Side-chain replacements in a nanobody against a bacterial tRNA methyltransferase

The nanobody covered a surface of bacterial tRNA (cytidine(34)-2'-O)-methyltransferase formed mostly by loops, with helix and strand residues alongside, where charged side chains lay near aromatic and aliphatic ones. All structures and binding effects described here were computed, and none of the binders was made or assayed.

Target sequence: MLVALFEPEIPQNTGNIIRLCANVGLSLDVVKPLGFTLNDKHLKRAGLDYHDRVTIFQHADAESFYAHHADRRVIAFSTKATHYYHHFQFMETDVLLFGPESRGLDQHTLSRCDATLRLPMQPVSRSLNLANTVSIVVYEALRQCDFRGLV

Starting nanobody: QVQLQESGGGLVAAGGSLRLSCAASGNIDFIFVMGWYRQAPGKERELVASITKRGKTKYADSVKGRFTISRDNAKNTVYLAMASLKPEDTAVYYCAASYYPAKSRGGYRPEDFQYWGQGTQVTVSS

Predicted structure:
Amino acid sequence: MLVALFEPEIPQNTGNIIRLCANVGLSLDVVKPLGFTLNDKHLKRAGLDYHDRVTIFQHADAESFYAHHADRRVIAFSTKATHYYHHFQFMETDVLLFGPESRGLDQHTLSRCDATLRLPMQPVSRSLNLANTVSIVVYEALRQCDFRGLV
Amino acid sequence: QVQLQESGGGLVAAGGSLRLSCAASGNIDFIFVMGWYRQAPGKERELVASITKRGKTKYADSVKGRFTISRDNAKNTVYLAMASLKPEDTAVYYCAASYYPAKSRGGYRPEDFQYWGQGTQVTVSS
Repeated sequence: MLVALFEPEIPQNTGNIIRLCANVGLSLDVVKPLGFTLNDKHLKRAGLDYHDRVTIFQHADAESFYAHHADRRVIAFSTKATHYYHHFQFMETDVLLFGPESRGLDQHTLSRCDATLRLPMQPVSRSLNLANTVSIVVYEALRQCDFRGLV
Repeated sequence: QVQLQESGGGLVAAGGSLRLSCAASGNIDFIFVMGWYRQAPGKERELVASITKRGKTKYADSVKGRFTISRDNAKNTVYLAMASLKPEDTAVYYCAASYYPAKSRGGYRPEDFQYWGQGTQVTVSS
């Protein structure tokens, strides 16, 4: 299982997600373009000393990303989805894909995924912070695997 | 539950063509992979071709260049276009589906598939 960020825009969110991935033993993919450089001071501050503990794979574009993961399920998260994340059975080989902060995943990108899921929220149409969304989904997927390898 | 229904089998002369179809129904929204297996009398069931939801294909060496698997995700249907048929292609052809990718890097084995069709006979006369 790994986390993939599609064209992430805010370095602090990516830094927080790096910290999450390090603490639960996940790798991180990013799909270019990024809204920042991986040397960004705000990203490094948010990621603290966890940067060296996480393998970050950069994909030049969506095509390279999908080709790299051709044998895995790519599971997208979007407020436009009709299926809830907590009704879905995750696998340890799944790629969990999250969109850019300002606009989310577009319909073209969603149509190329193997499943599209949402988090339940109150009826007012507001999105959650990217790092919060990633953490919630990762911990549900880990819960389904009985937190294997974690204490 | 997923139900799989094959169609398009029959008798054809060597060198001929057939197109098999397999329609999926039931809880189909998250089917990841579909494929075709075949079993000749007295032989083990073997993979013919598989296709993922995103279109990655695999073929048995014996059918490469002659058979084409395709998938219509809107109709939840997988097709096997068979050309240049040989008597050795005579078998019962089974449709298979799974929510999950293959567990081994060697490709899809029968145990990787959760759901199976009833099979359709293909007979290639010499």

Residues are numbered sequentially along each chain, not by an antibody scheme. In the starting model, all three binding loops reached the target. In CDR1, Asp29 hydrogen-bonded to target His83, while Phe30 and Phe32 supplied packing. In CDR2, Lys53, Arg54 and Lys56 engaged the target's backbone and its acidic residues Asp71 and Asp114. In CDR3, Tyr99, Tyr100 and Pro101 met the region of target Arg73 and Met91. Every replacement was made in the nanobody, and each trial was compared with the parent, the best design up to that point.

Trial 1. The replacement p.Phe30Ile was predicted to weaken binding greatly. In the parent, this CDR1 ring lay against target His83, Phe88 and Ala115. The variant could not be placed reliably on the target, so its contacts were unknown. Isoleucine is hydrophobic but smaller and branched, and probably could not substitute for a flat ring beside two aromatic partners. Phe30 was retained.

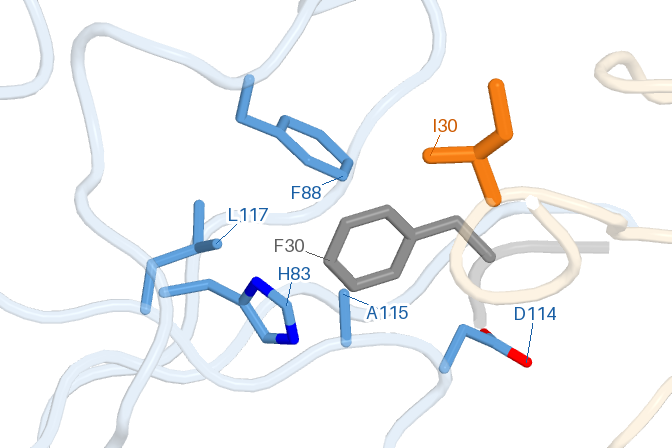
The replacement p.Phe30Ile, laid onto the parent's pose near target His83, Phe88 and Ala115, with the old side chain gray, the new one orange and target residues blue. Here and below, any dashes link polar atoms that lie close in one sampled model; only those that persist from model to model count as bonds in the text.

Trial 2. In CDR2, p.Lys56Tyr was predicted to be neutral. Lysine had touched target Ala70 and formed a salt bridge with Asp71. Tyrosine gave up that bridge, but hydrogen-bonded to the backbone of target Tyr66 and packed against Ala67 and Ala70. Elsewhere, nanobody Tyr99 lost its hydrogen bond to target Arg73. Gains and losses apparently canceled, and the parent was unchanged.

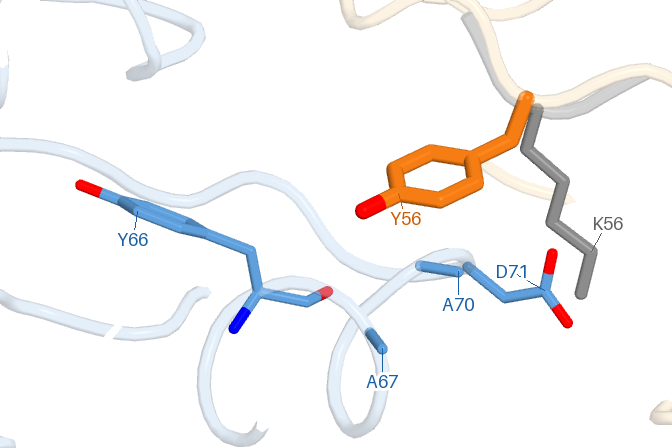
The replacement p.Lys56Tyr beside target Tyr66, Ala67, Ala70 and Asp71.

Trial 3. With p.Tyr99Leu, the design ranked about level with the parent. This CDR3 position bonded to target Arg73 through its own backbone, and leucine preserved the bond. The tyrosine ring therefore seemed dispensable, but leucine offered no advantage and was not adopted.

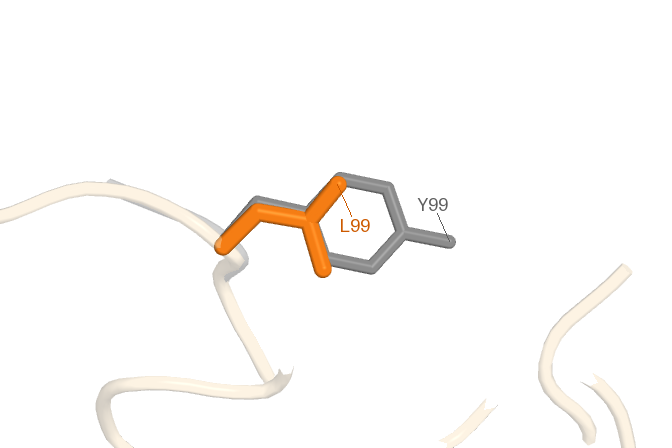
The replacement p.Tyr99Leu, with no target residue close enough to be drawn.

Trial 4. The replacement p.Phe30Leu was expected to reduce affinity, and was discarded. No dependable pose emerged to show what became of the packing against target His83, Phe88 and Ala115. Leucine's predicted penalty was smaller than isoleucine's, but both suggested that hydrophobicity alone did not satisfy this site.

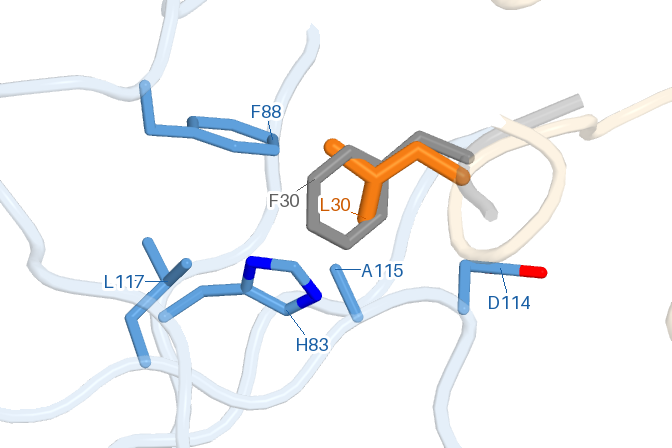
The replacement p.Phe30Leu near target His83, Phe88, Ala115 and Leu117.

Trial 5. Together, p.Asp29Tyr, p.Phe32Trp and p.Lys58His were predicted to be strongly deleterious. In the parent, Asp29 had bonded to target His83, Phe32 had rested on target Arg72, Arg73 and Asp114, and Lys58 in CDR2 had made no consistent contact. The variant's placement was uncertain. Two larger side chains might have crowded CDR1, but no single replacement could be blamed, and all three were dropped.

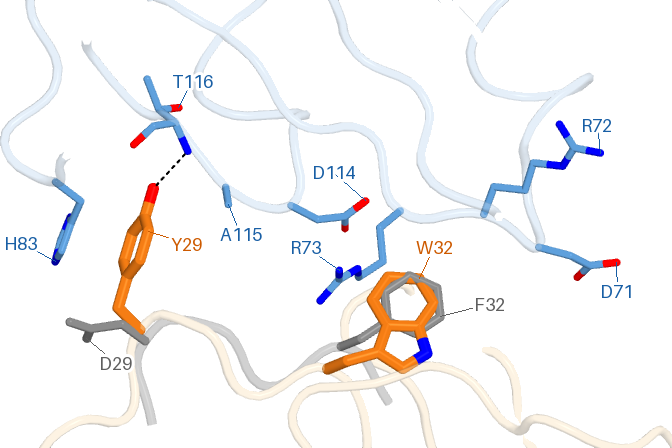
The replacements p.Phe32Trp and p.Asp29Tyr near target Arg72, Arg73, His83 and Asp114.

Trial 6. A design combining p.Phe32Ile, p.Tyr99Ala and p.Tyr100Phe ranked far lower than the parent. It removed the CDR1 ring that lay on target Arg72, Arg73 and Asp114, shortened residue 99, and took the hydroxyl from the CDR3 ring against target Arg73 and Met91. No reliable complex resulted. Loss of the Phe32 ring was a plausible cause, since aromatic faces pack well on arginine, but it was not tested alone. The parent was kept.

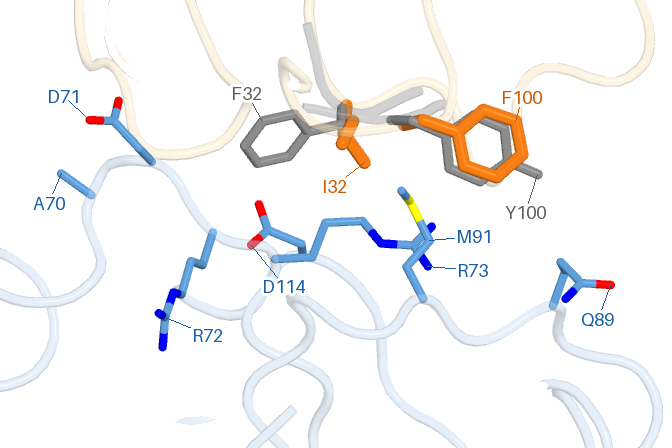
The replacements p.Phe32Ile and p.Tyr100Phe, laid onto the parent's pose near target Arg72, Arg73, Met91 and Asp114.

Trial 7. The replacement p.Tyr99Arg was predicted to improve binding. Arginine kept the backbone hydrogen bond to target Arg73, as leucine had, and added no contact, so the interface did not explain the gain. An effect on the loop's shape or overall charge was possible. This variant became the parent.

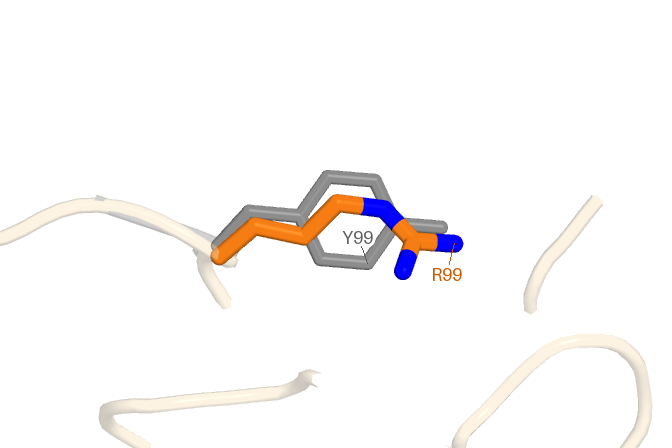
The replacement p.Tyr99Arg, with no target residue near enough to appear.

Trial 8. Also in CDR3, p.Pro101Ala was expected to enhance affinity. In the current parent, proline packed against target Arg73, whereas alanine touched Met91. Two contacts appeared elsewhere, between nanobody Phe30 and target Leu117 and between nanobody Tyr100 and target Gln89. Exchanging the rigid proline for a small residue may have let the nanobody settle more closely. Ala101 was carried forward with Arg99.

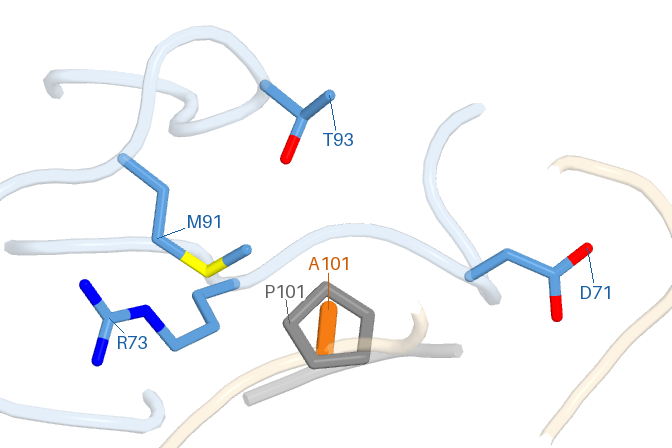
The replacement p.Pro101Ala near target Asp71, Arg73, Met91 and Thr93.

Trial 9. The replacement p.Lys56Ile was predicted to impair binding. Isoleucine still touched target Ala70, but could not reproduce lysine's salt bridge with Asp71. Unlike tyrosine in trial 2, it offered no hydrogen bond in exchange, which suggested that this position benefited from some polar contact. Lysine stayed in the parent.

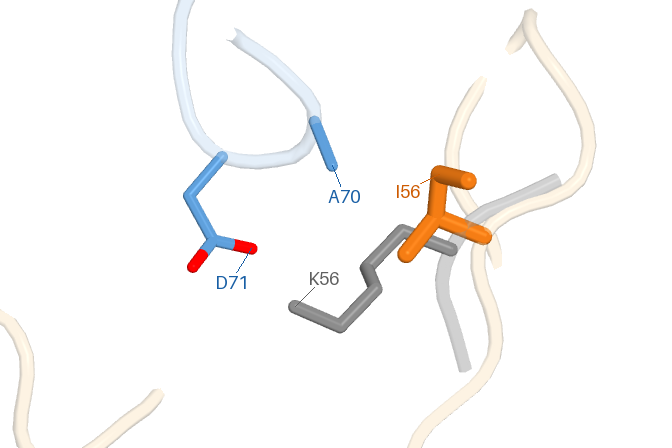
The replacement p.Lys56Ile beside target Ala70 and Asp71.

Trial 10. Introducing p.Phe30Trp, p.Arg54His and p.Arg99Trp together was expected to reduce affinity sharply. Arg54 in CDR2 had hydrogen-bonded to the backbone of target Tyr66, His69 and Arg72, packed against Arg112, and formed a salt bridge with Asp114. Histidine, shorter and mostly uncharged, was unlikely to span that network. However, the same variant enlarged the well-packed ring at position 30 and removed the favorable Arg99. With no trustworthy pose, the effects could not be separated, and the set was rejected.

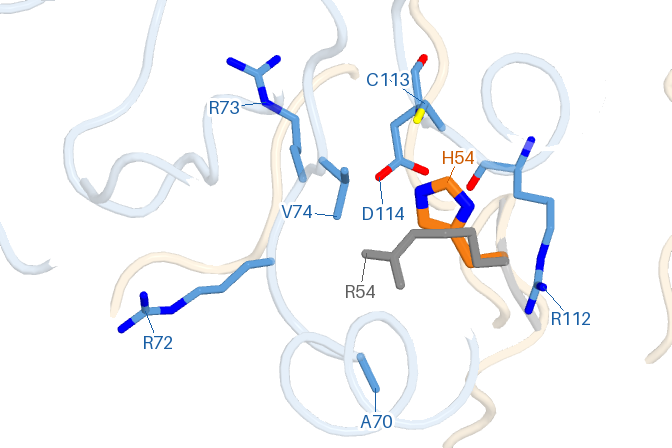
The replacement p.Arg54His, laid onto the parent's pose near target Arg72, Val74, Arg112 and Asp114.

Trial 11. On its own, p.Lys53Phe was predicted to be highly deleterious. This CDR2 lysine had lain against target Asp114 and hydrogen-bonded to its backbone. The variant had no well-defined binding position. A bulky, nonpolar ring probably suited this acidic spot poorly, and Lys53 was retained.

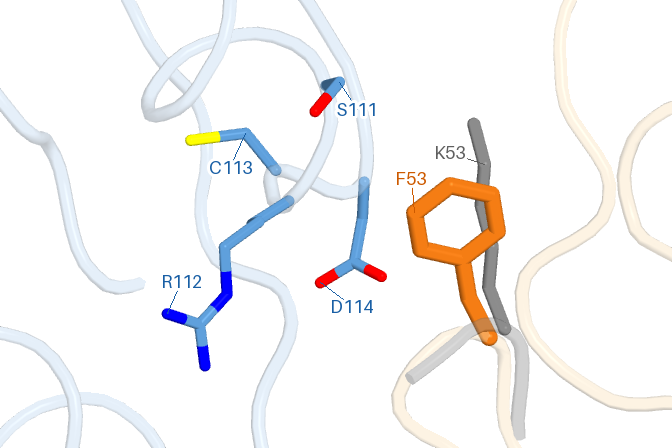
The replacement p.Lys53Phe, laid onto the parent's pose near target Ser111, Arg112, Cys113 and Asp114.

Trial 12. The combination of p.Lys56Asn, p.Tyr100Phe and p.Gly106Arg was predicted to strengthen binding. Asn56 remained against target Ala70 and hydrogen-bonded to Asp71, while nanobody Lys58 took over the salt bridge to that aspartate. Phe100 kept the tyrosine's contacts with target Gln89 and Met91 and also packed on Arg73. Position 106 in CDR3 had no consistent target contact before or after. The paired polar contacts to Asp71 and the added ring packing were both plausible contributors, although no replacement was isolated. All three entered the parent.

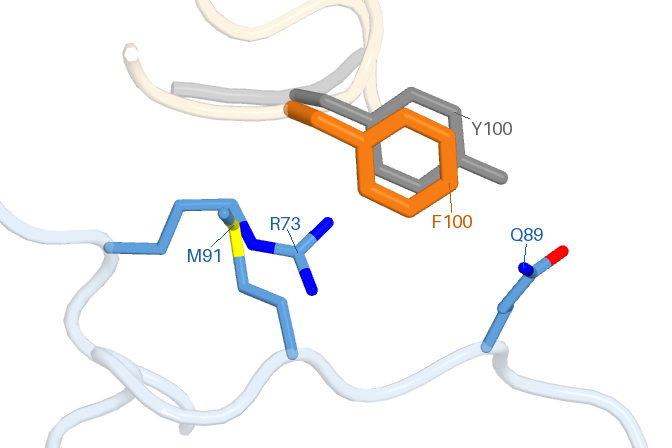
The replacement p.Tyr100Phe beside target Arg73, Gln89 and Met91.

Trial 13. The variant carrying p.Ala101Val ranked far lower. Alanine had touched only target Met91, whereas valine also reached Arg72 and Thr93, so the contacts alone did not account for the decline. Since alanine had also ranked above proline, the position seemed to favor a small side chain, perhaps because extra bulk displaced the loop. Ala101 was kept.

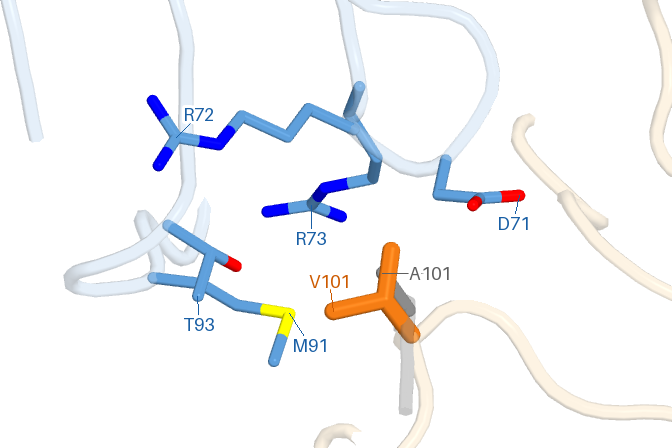
The replacement p.Ala101Val near target Arg72, Arg73, Met91 and Thr93.

Trial 14. Repeated in the current parent, p.Phe30Ile was again predicted to weaken binding greatly. The ring now contacted target Leu117 as well as His83, Phe88 and Ala115, and the variant once more lacked a reliable pose. The intervening changes had apparently not relieved the dependence on Phe30, which remained in place.

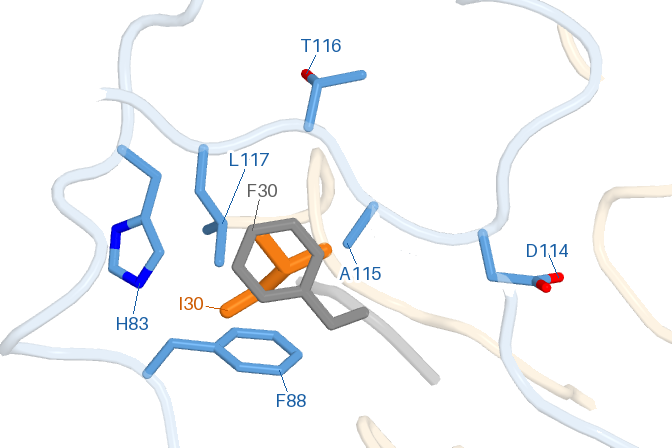
The replacement p.Phe30Ile near target His83, Phe88, Ala115 and Leu117.

Trial 15. The replacement p.Arg54Gln was predicted to be deleterious. In this parent, arginine bonded to the backbone of target His69 and Arg72, packed against Val74, Arg112 and Asp114, and formed a salt bridge with Asp114. Glutamine engaged only Arg112, through packing and a hydrogen bond to its backbone. The site probably needed arginine's reach, charge and multiple hydrogen-bond donors, so glutamine was not adopted.

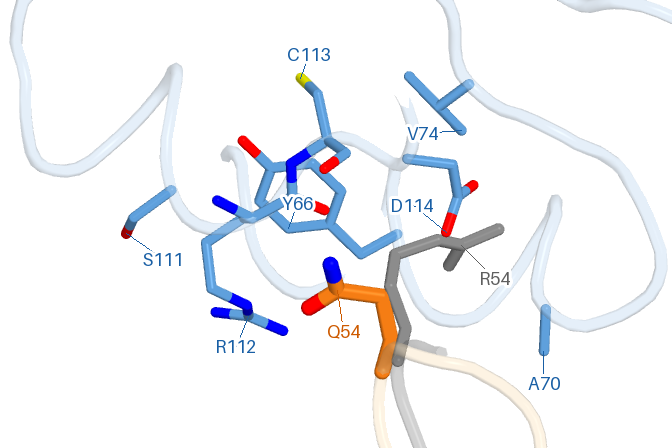
The replacement p.Arg54Gln near target Val74, Arg112 and Asp114.

Trial 16. Three CDR2 replacements, p.Thr52Lys, p.Lys53Arg and p.Asn56Gln, were jointly predicted to impair binding. Threonine had only grazed target Ala70, and Lys52 formed a salt bridge with Asp71, but nanobody Lys58 lost its own bridge to that residue. Arg53 still lay on target Asp114 without the hydrogen bond to its backbone, and Gln56 still touched Ala70 without bonding to Asp71. Nanobody Asp29 regained its bond to target His83. The lost polar contacts apparently outweighed the new ones, though the replacements could not be judged individually. None was kept.

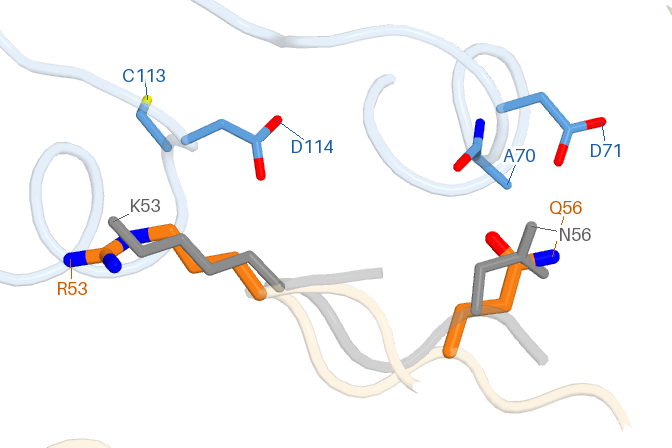
The replacements p.Asn56Gln and p.Lys53Arg near target Ala70, Asp71, Cys113 and Asp114.

The best design overall was that of trial 12, carrying p.Lys56Asn, p.Tyr99Arg, p.Tyr100Phe, p.Pro101Ala and p.Gly106Arg. It ranked far higher than the starting nanobody, and its interface was modeled with confidence.

Final nanobody: QVQLQESGGGLVAAGGSLRLSCAASGNIDFIFVMGWYRQAPGKERELVASITKRGNTKYADSVKGRFTISRDNAKNTVYLAMASLKPEDTAVYYCAASRFAAKSRRGYRPEDFQYWGQGTQVTVSS

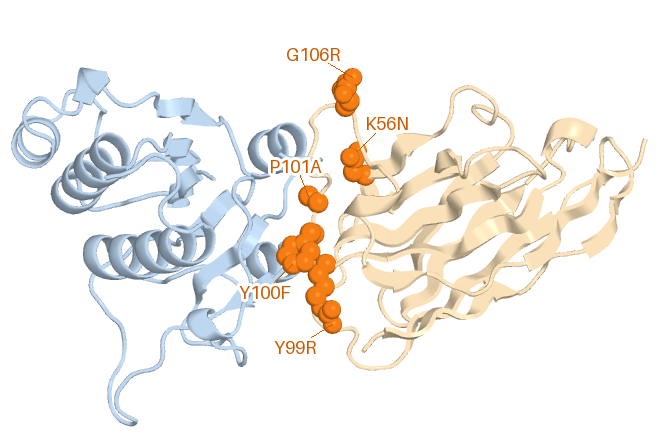
The whole final complex, with the target pale blue, the nanobody pale orange and the side chains that differ from the start as orange spheres.

For this target, the predictions favored phenylalanine at nanobody position 30, against target His83, Phe88, Ala115 and Leu117. Phe32, on target Arg72, Arg73 and Asp114, was also retained, although it was only ever changed in combination. In CDR2, they favored Lys53 and Arg54 at target Asp114, and a side chain capable of polar contacts at position 56, with Asn56 and Lys58 sharing target Asp71 in the best design. In CDR3, they favored arginine at 99, for reasons the contacts did not reveal, and a small alanine at 101 beside target Met91. Position 100 stayed aromatic throughout, and the contribution of Arg106 was unresolved. The predictions argued against leucine or isoleucine at 30, a nonpolar ring at 53, a shorter neutral residue at 54, isoleucine at 56 and added bulk at 101.